Engineer: What surface does this binder cover?

Analyst: A mostly helical, partly hydrophobic face near the C-terminus of RecQ-mediated genome instability protein 2, from Gastropoda. Every structure and outcome here is computed, with no binding measurements behind it.

Engineer: The target sequence is: MSTLEQPSRKLFIGEIQEIFRAKPASAIEPLCVWLQGTVIKNNNNSSEIYIDDGTGIVQVLGNDKIPNCPRVHKGQYVMVIGIVMSGSSTPVVRTFKVQDLTSCVVMETMWTLEVIDQSLTCYQ

The starting minibinder, 90 residues long, is: MEERISPKDREALREFLEMLLRILNNPRANRRDVAYAMRSFLKFAKNFRDNPDVQRLKRLLRSARYLDPEEIEEIKRHIREILEKEERRQ

Predicted starting complex, target first:
């Protein structure tokens, strides 16, 4: 099953670091992730986004390659779906979907529970 | 008084508390899972400042030092009481 056919895994950003730390880089298969967090830095010209979910910071690349991708700004709460390119101290994700969730204020608190719940039911 | 809690907000409270209770009842949930879930509740509770049951639960969480099993069971009991009240309003 290709990476594009795998369901995205809801994770805290800090868990990406833990997954890659626990395994040698040569043994890690592509990981499709669903992340949500607040934009803390955005370089629109390079399509570089940094988001923070309180557990870590991830660099998000490739949003300029998404047709009709909404422009995001610092302070917005966003959803990102993509493939982990690097799980180092600042993980890197190449995204193929970005969505602004700022108008959905309660989604941040529910997100925390959703990540935990999926981990307990699907990824023991 | 009824206009202070919209049906949408009441549904959000029920959904949040049901998921929180499911996490707390899961024997595989570790201390980090529980701590993150409780912290998320404290943020969530800011949207329900006028709800005495939610504020009571918030105070219980703040008095817990290490979320030991006895504290968790008392928290679960209060969550169930809130959910039972919401069910009776339907």
């Amino acid at each position: 099953m290709s990476t594009l056919e795998q369901p995205s895994r809801k994770l805290f950003i800090g868990e990406i670091q833990e997954i890659f730390r626990a395994k040698p880089a040569s043994a890690i298969e592509p990981l499709c992730v669903w992340l949500q967090g607040t934009v803390i830095k955005n370089n629109n010209n390079s399509s570089e986004i940094y988001i923070d979910d309180g557990t870590g910071i991830v660099q998000v690349l490739g949003n300029d390659k998404i047709p009709n991708c909404p422009r995001v700004h610092k302070g917005q709460y966003v959803m990102v779906i993509g493939i982990v390119m690097s799980g180092s101290s600042t993980p890197v994700v190449r995204t193929f979907k970005v969505q602004d969730l700022t108008s959905c204020v309660v989604m941040e608190t529910m997100w925390t529970l959703e990540v935990i719940d999926q981990s307990l039911t699907c990824y023991q | 008084m009824e206009e202070r809690i919209s049906p949408k907000d009441r549904e959000a409270l029920r959904e949040f508390l049901e998921m929180l209770l499911r996490i707390l009842n899961n024997p595989r949930a570790n201390r980090r899972d529980v701590a993150y879930a409780m912290r998320s509740f404290l943020k969530f509770a800011k949207n329900f400042r006028d709800n005495p049951d939610v504020q009571r639960l918030k105070r219980l969480l703040r008095s817990a030092r290490y979320l030991d099993p006895e504290e968790i069971e008392e928290i679960k009991r209060h969550i169930r009481e809130i959910l039972e009240k919401e069910e009776r309003r339907q």

The first step is p.Asp33Tyr. This second-helix aspartate rests against target Ile116. Would the swap improve our hit?

Analyst: Yes, it is a predicted improvement and becomes the baseline. Tyr33 contacts target Phe12, Glu15, Ile116, Ser119 and Leu120, hydrogen bonding to Glu15 and Ser119. A ring probably suits this greasy patch better than a charge, while the hydroxyl serves its polar edge.

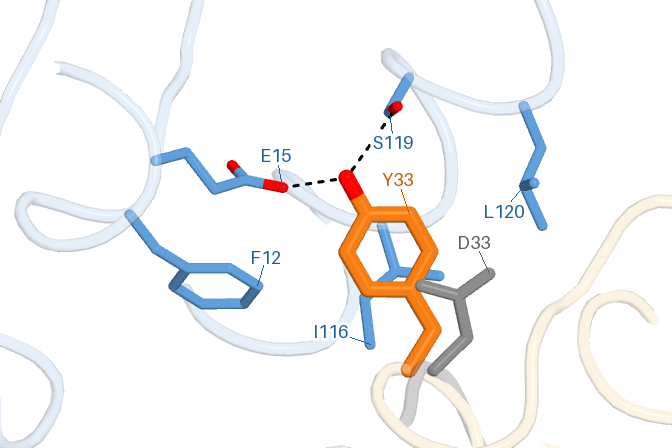
The p.Asp33Tyr edit, old side chain gray and new orange, with target Phe12, Glu15, Ile116, Ser119 and Leu120 in blue. In every panel, a dashed line is a polar contact in that particular model; only those that persist from model to model count as bonds in the text.

Engineer: Take p.Phe16His/p.Tyr33His. Phe16, on the first helix, lies against target Thr109, Met110 and Leu113, and Tyr33 has the contacts just described. Would this hurt the grip?

Analyst: No, predicted binding holds steady, so the baseline stays. His16 keeps those neighbors and hydrogen bonds to Thr109 and the Met110 backbone. His33 retains only Ile116 and Leu120. Gains at one site may offset losses at the other.

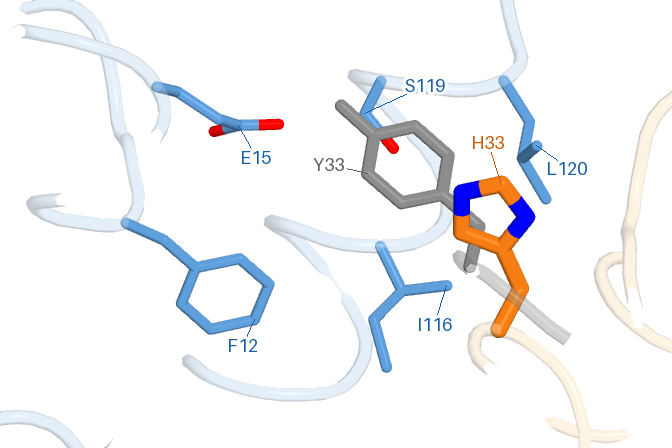
The p.Tyr33His edit with target Phe12, Glu15, Ile116, Ser119 and Leu120.

Engineer: Second-helix Ser40 hydrogen bonds to the backbone of target Thr109 and touches Thr112. Is binding impaired by p.Ser40Ala?

Analyst: No, it's preserved in the prediction, with no gain to keep. Ala40 still meets Thr112, so the hydrogen bond appears dispensable.

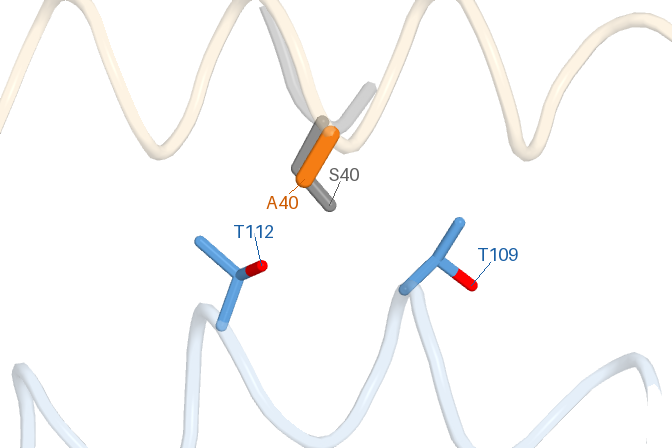
The p.Ser40Ala edit with target Thr109 and Thr112.

Engineer: Ile23, on the first helix, sits against target Leu113 and Ile116. Would p.Ile23Leu improve on the baseline?

Analyst: No, it's a large predicted setback. Leu23 keeps only Ile116, while binder Phe16 and Met19 lose target Met110, and binder Asn26 loses Leu120. Leucine is equally hydrophobic but branches farther from the backbone, which may disturb how the helix seats.

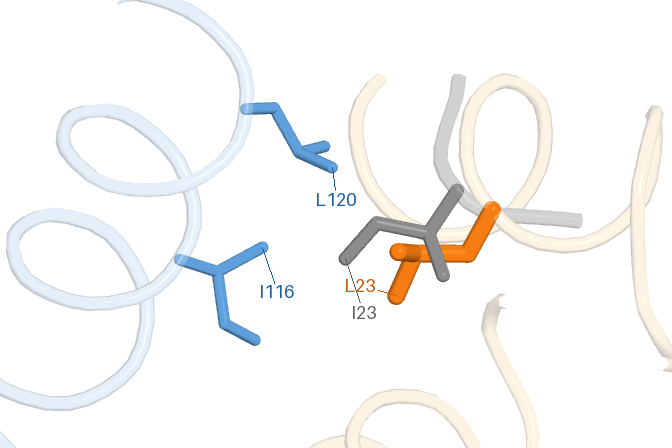
The p.Ile23Leu edit, old binder laid onto the new pose, with target Ile116 and Leu120.

Engineer: Consider p.Asn47Leu/p.Asn51His, in the second helix and the following loop. Neither asparagine steadily touches the target. Would this hurt the grip?

Analyst: No, predicted binding improves, and both edits join the baseline. Leu47 reaches target Val105, while His51 finds no steady partner. Binder Ala12 also picks up target Val106. A longer hydrophobic seam is a plausible reason, though neither edit is isolated.

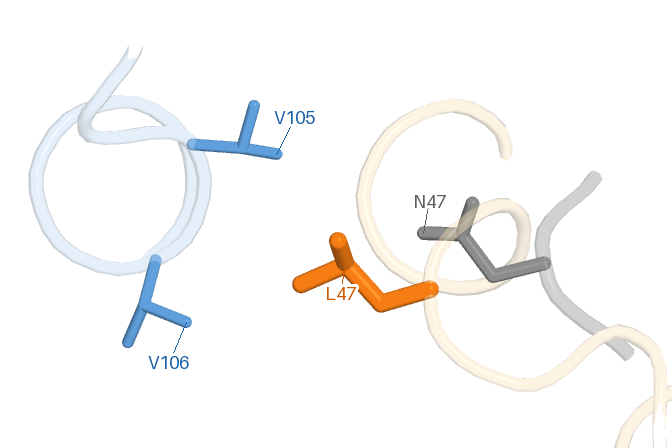
The p.Asn47Leu edit with target Val105 and Val106.

Engineer: First-helix Met19 contacts target Met110, Leu113 and Glu114, and second-helix Ala37 grazes Leu113 and Ile116. Is binding impaired by p.Met19Leu/p.Ala37Phe?

Analyst: Yes, the model has it impaired. Leu19 keeps its partners and adds Asp117, but Phe37 still only grazes the target, and binder Tyr33 loses its packing against target Glu15. The added ring may crowd the site, though this pair alone cannot assign blame.

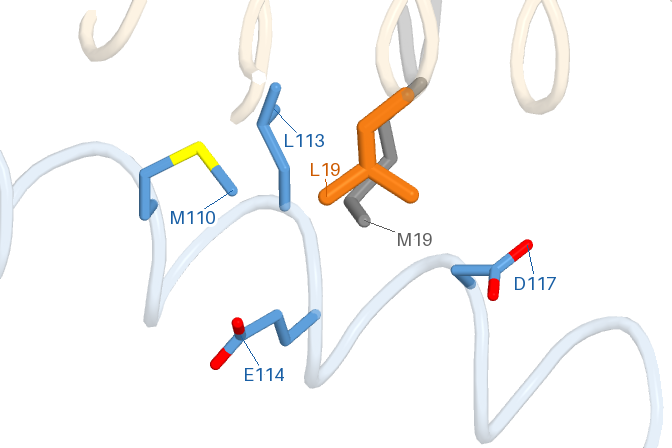
The p.Met19Leu edit with target Met110, Leu113, Glu114 and Asp117.

Engineer: Now p.Ala12Glu/p.Met19Leu. Binder Ala12, on the first helix, touches target Val106, and Met19 sits as before. Would that improve our hit?

Analyst: No, it's predicted to be a lateral change. Glu12 keeps Val106, and Leu19 trades Met110 for Asp117. Leucine seems tolerable here, which points to Phe37 in the previous step.

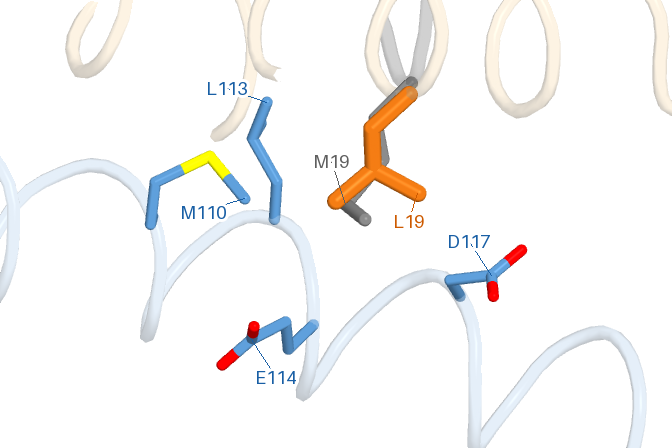
The p.Met19Leu edit with target Met110, Leu113, Glu114 and Asp117.

Engineer: Would p.Ser40Phe, replacing the serine beside target Thr109 and Thr112, hurt the grip?

Analyst: Yes, predicted binding weakens sharply, and no reliable placement of the binder emerges. Since alanine fits, the likely problem is bulk where the helices approach closely.

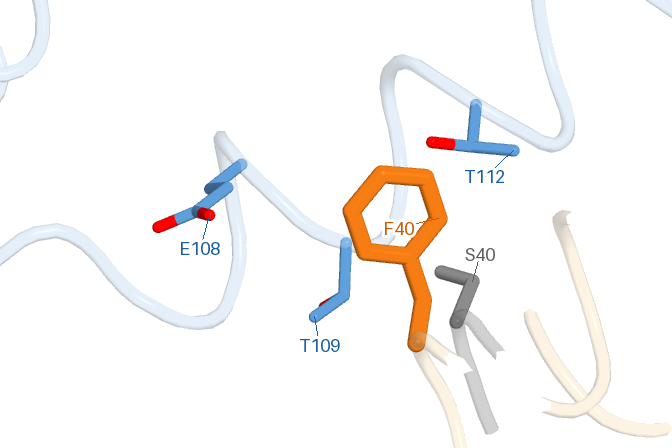
The p.Ser40Phe variant laid onto the earlier design's pose, with target Glu108, Thr109 and Thr112.

Engineer: Is binding impaired by p.Ala12Glu alone, at the alanine touching target Val106?

Analyst: No, computed binding is preserved, and the baseline stands. Glu12 still touches Val106. Its carboxylate can probably point toward solvent from this edge position.

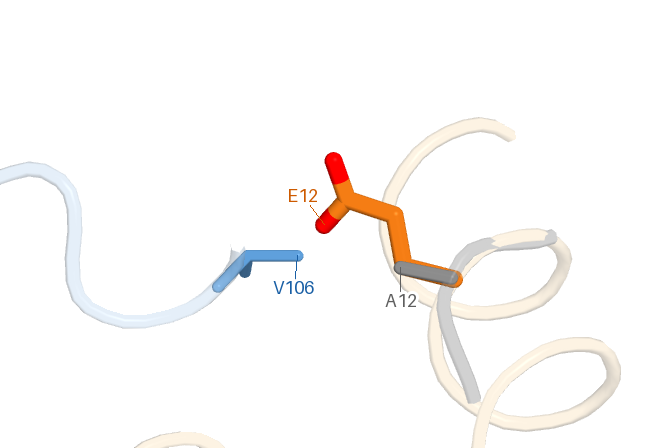
The p.Ala12Glu edit with target Val106.

Engineer: Take p.Phe16Leu/p.Tyr33Val. Phe16 covers target Thr109, Met110 and Leu113, and Tyr33 spans from target Phe12 to Leu120. Would this beat the baseline?

Analyst: No, it's a predicted setback. Leu16 keeps the same partners, but Val33 only brushes Ile116 and Leu120 and makes no hydrogen bonds. Valine may be too short for that patch, although losing the ring at 16 could also matter.

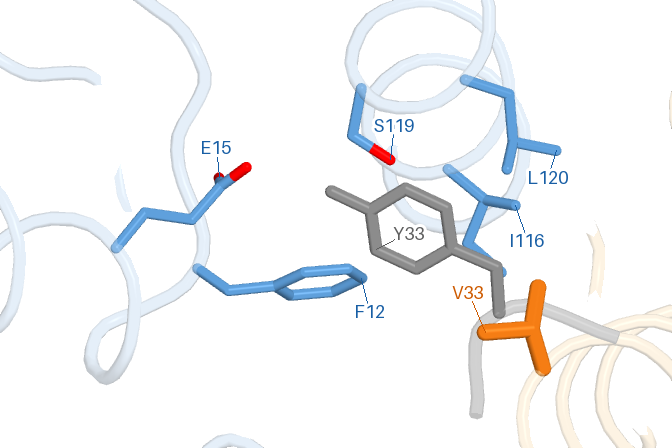
The p.Tyr33Val edit with target Phe12, Glu15, Ile116, Ser119 and Leu120.

Engineer: Would p.Ala37Met, at the alanine grazing target Leu113 and Ile116, hurt the grip?

Analyst: Yes, it's expected to weaken binding. Met37 settles against both, but binder Tyr33, a helical turn away, loses its packing against target Phe12 and Glu15. As suspected for phenylalanine, bulk here seems to unseat the tyrosine.

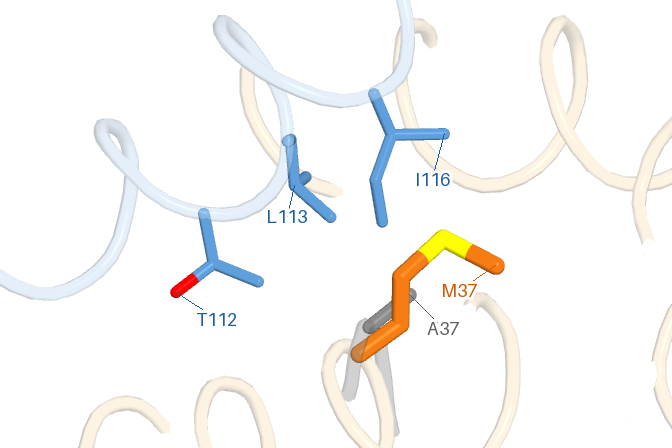
The p.Ala37Met edit with target Thr112, Leu113 and Ile116.

Engineer: First-helix Glu11 has no steady target partner, and Ile23 meets target Leu113 and Ile116. Is binding impaired by p.Glu11Gln/p.Ile23Val?

Analyst: No, it's preserved in the model, and neither edit is adopted. Gln11 stays free, and Val23 keeps only Ile116. Leucine also lost Leu113, so that contact cannot explain the difference. Valine shares isoleucine's branching next to the backbone, which may be what counts.

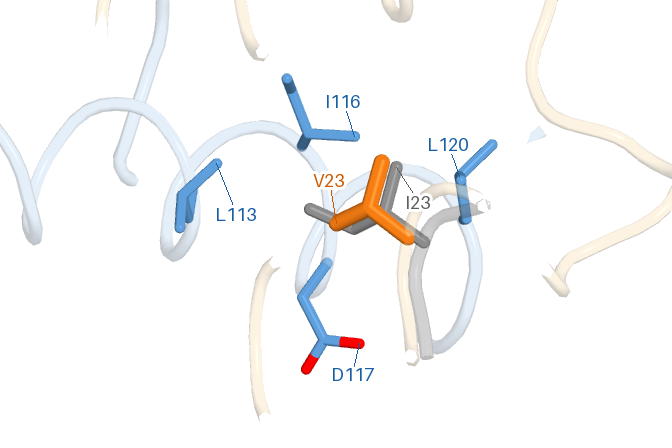
The p.Ile23Val edit with target Leu113, Ile116, Asp117 and Leu120.

Engineer: Would p.Ile23Val/p.Ser40Tyr improve our hit? Ile23 again starts against target Leu113 and Ile116, and Ser40 against Thr109 and Thr112.

Analyst: No, it's a severe predicted setback, with no dependable binding arrangement. Valine was tolerated in the previous step and phenylalanine at 40 was not, so Tyr40's size is the likely cause.

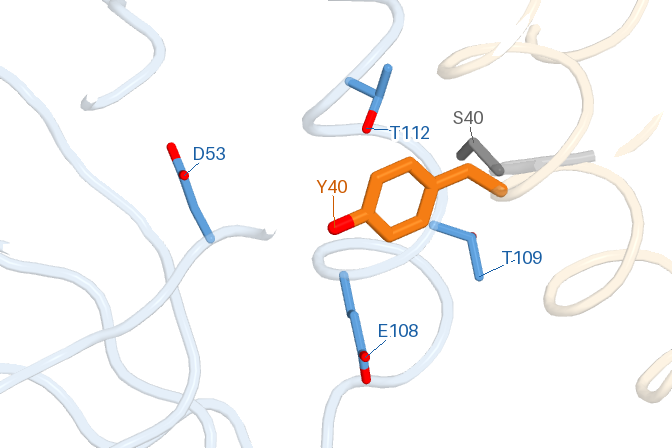
The p.Ser40Tyr edit with target Asp53, Glu108, Thr109 and Thr112.

Engineer: Met19 lies on target Met110, Leu113 and Glu114, and Leu47 on Val105. Would p.Met19Phe/p.Leu47Lys hurt the grip?

Analyst: Yes, modelled binding weakens. Phe19 keeps its partners and adds Asp117. Lys47 leaves Val105 and only skims Val106, which binder Ala12 loses. Putting a charge at this hydrophobic end may be the cost, but Phe19 could contribute.

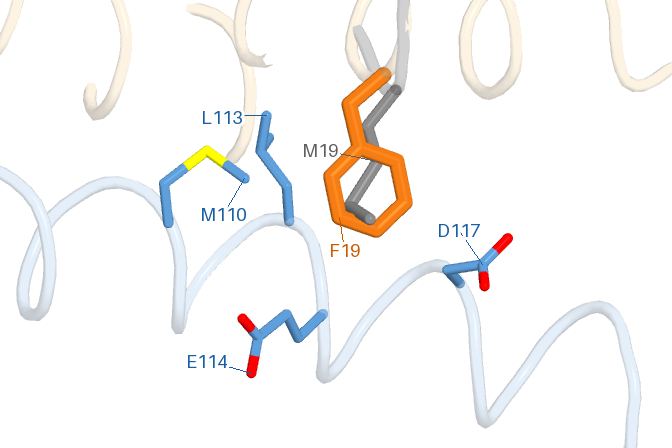
The p.Met19Phe edit with target Met110, Leu113, Glu114 and Asp117.

Engineer: The binder's own Glu15, on the first helix, grazes target Met110, and its loop residue Asn26 touches Leu120. Is binding impaired by p.Glu15Leu/p.Asn26Val?

Analyst: Yes, impaired, according to the prediction. Leu15 has no steady partner, Val26 keeps Leu120, and binder Arg28 loses target Gln124. That contact also disappears in a neutral variant, so the contacts leave this result unexplained.

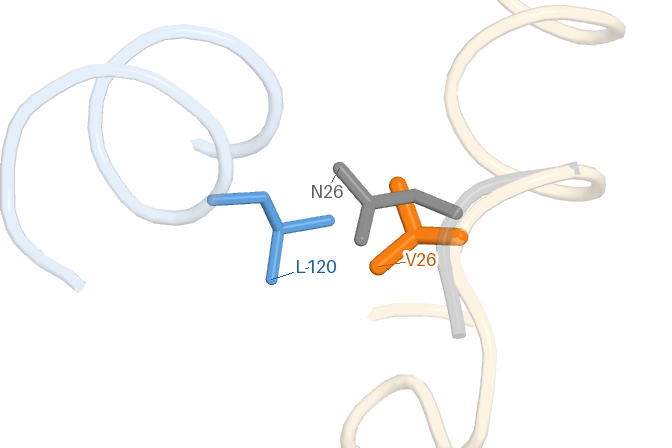
The p.Asn26Val edit with target Leu120.

Engineer: Consider p.Phe16Leu/p.Leu20Tyr. Phe16 covers target Thr109, Met110 and Leu113, and first-helix Leu20 just brushes Leu113. Would this improve on the baseline?

Analyst: No, it's a large predicted setback. Tyr20 presses against Leu113 while Leu16 loses it, and binder Arg32 loses its salt bridge to target Glu18. The tyrosine may wedge the helices out of position, but Leu16 appears in both this and an earlier setback, so either edit could be responsible.

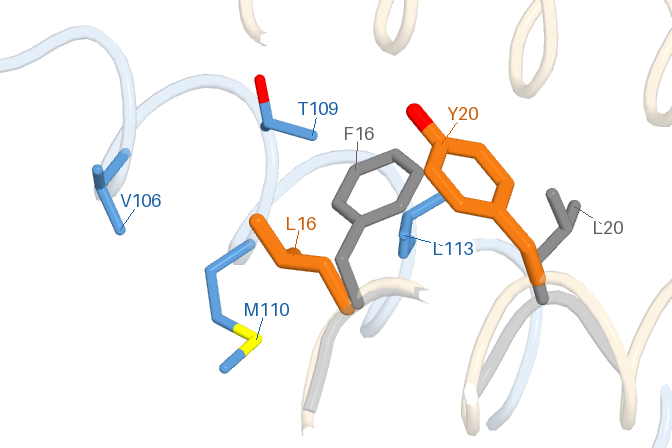
The p.Phe16Leu/p.Leu20Tyr edits with target Val106, Thr109, Met110 and Leu113.

Engineer: Which design comes out best overall?

Analyst: The one carrying p.Asp33Tyr/p.Asn47Leu/p.Asn51His. It is predicted to bind better than the start, with a confidently modelled interface.

Its sequence is: MEERISPKDREALREFLEMLLRILNNPRANRRYVAYAMRSFLKFAKLFRDHPDVQRLKRLLRSARYLDPEEIEEIKRHIREILEKEERRQ

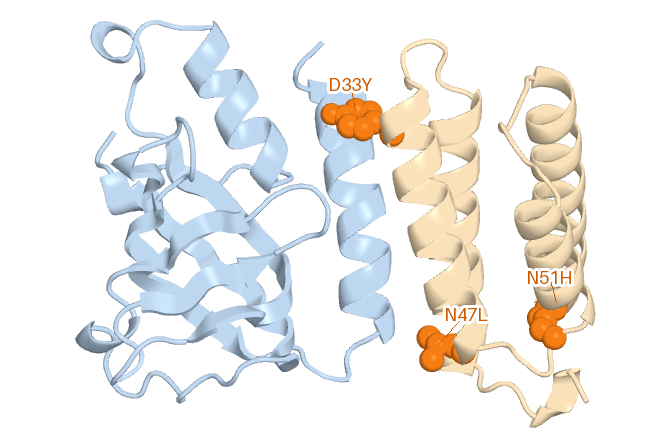
The whole final complex, target pale blue and binder pale orange, with side chains that differ from the start as orange spheres.

Engineer: What does this target want from a binder?

Analyst: The predictions favor a close hydrophobic fit along the target helix from Val105 to Leu120. On the binder, that means a ring at 16, methionine or leucine at 19, isoleucine or valine at 23, Phe44 against target Thr109, and probably leucine at 47. Tyrosine at 33 is the best-supported gain, combining packing with hydrogen bonds, and Tyr36 covers target Phe12 and Thr55. Around the edge, binder Arg22, Arg32 and Lys43 pair with target Asp117, Glu18 and Glu108, respectively, though none is varied here.

They also favor small residues in tight places: alanine at 37, and serine or alanine at 40. They argue against bulk at either site and against leucine at 23. Less certainly, because these edits come paired with others, they argue against leucine at 16, tyrosine at 20, valine at 33 and lysine at 47.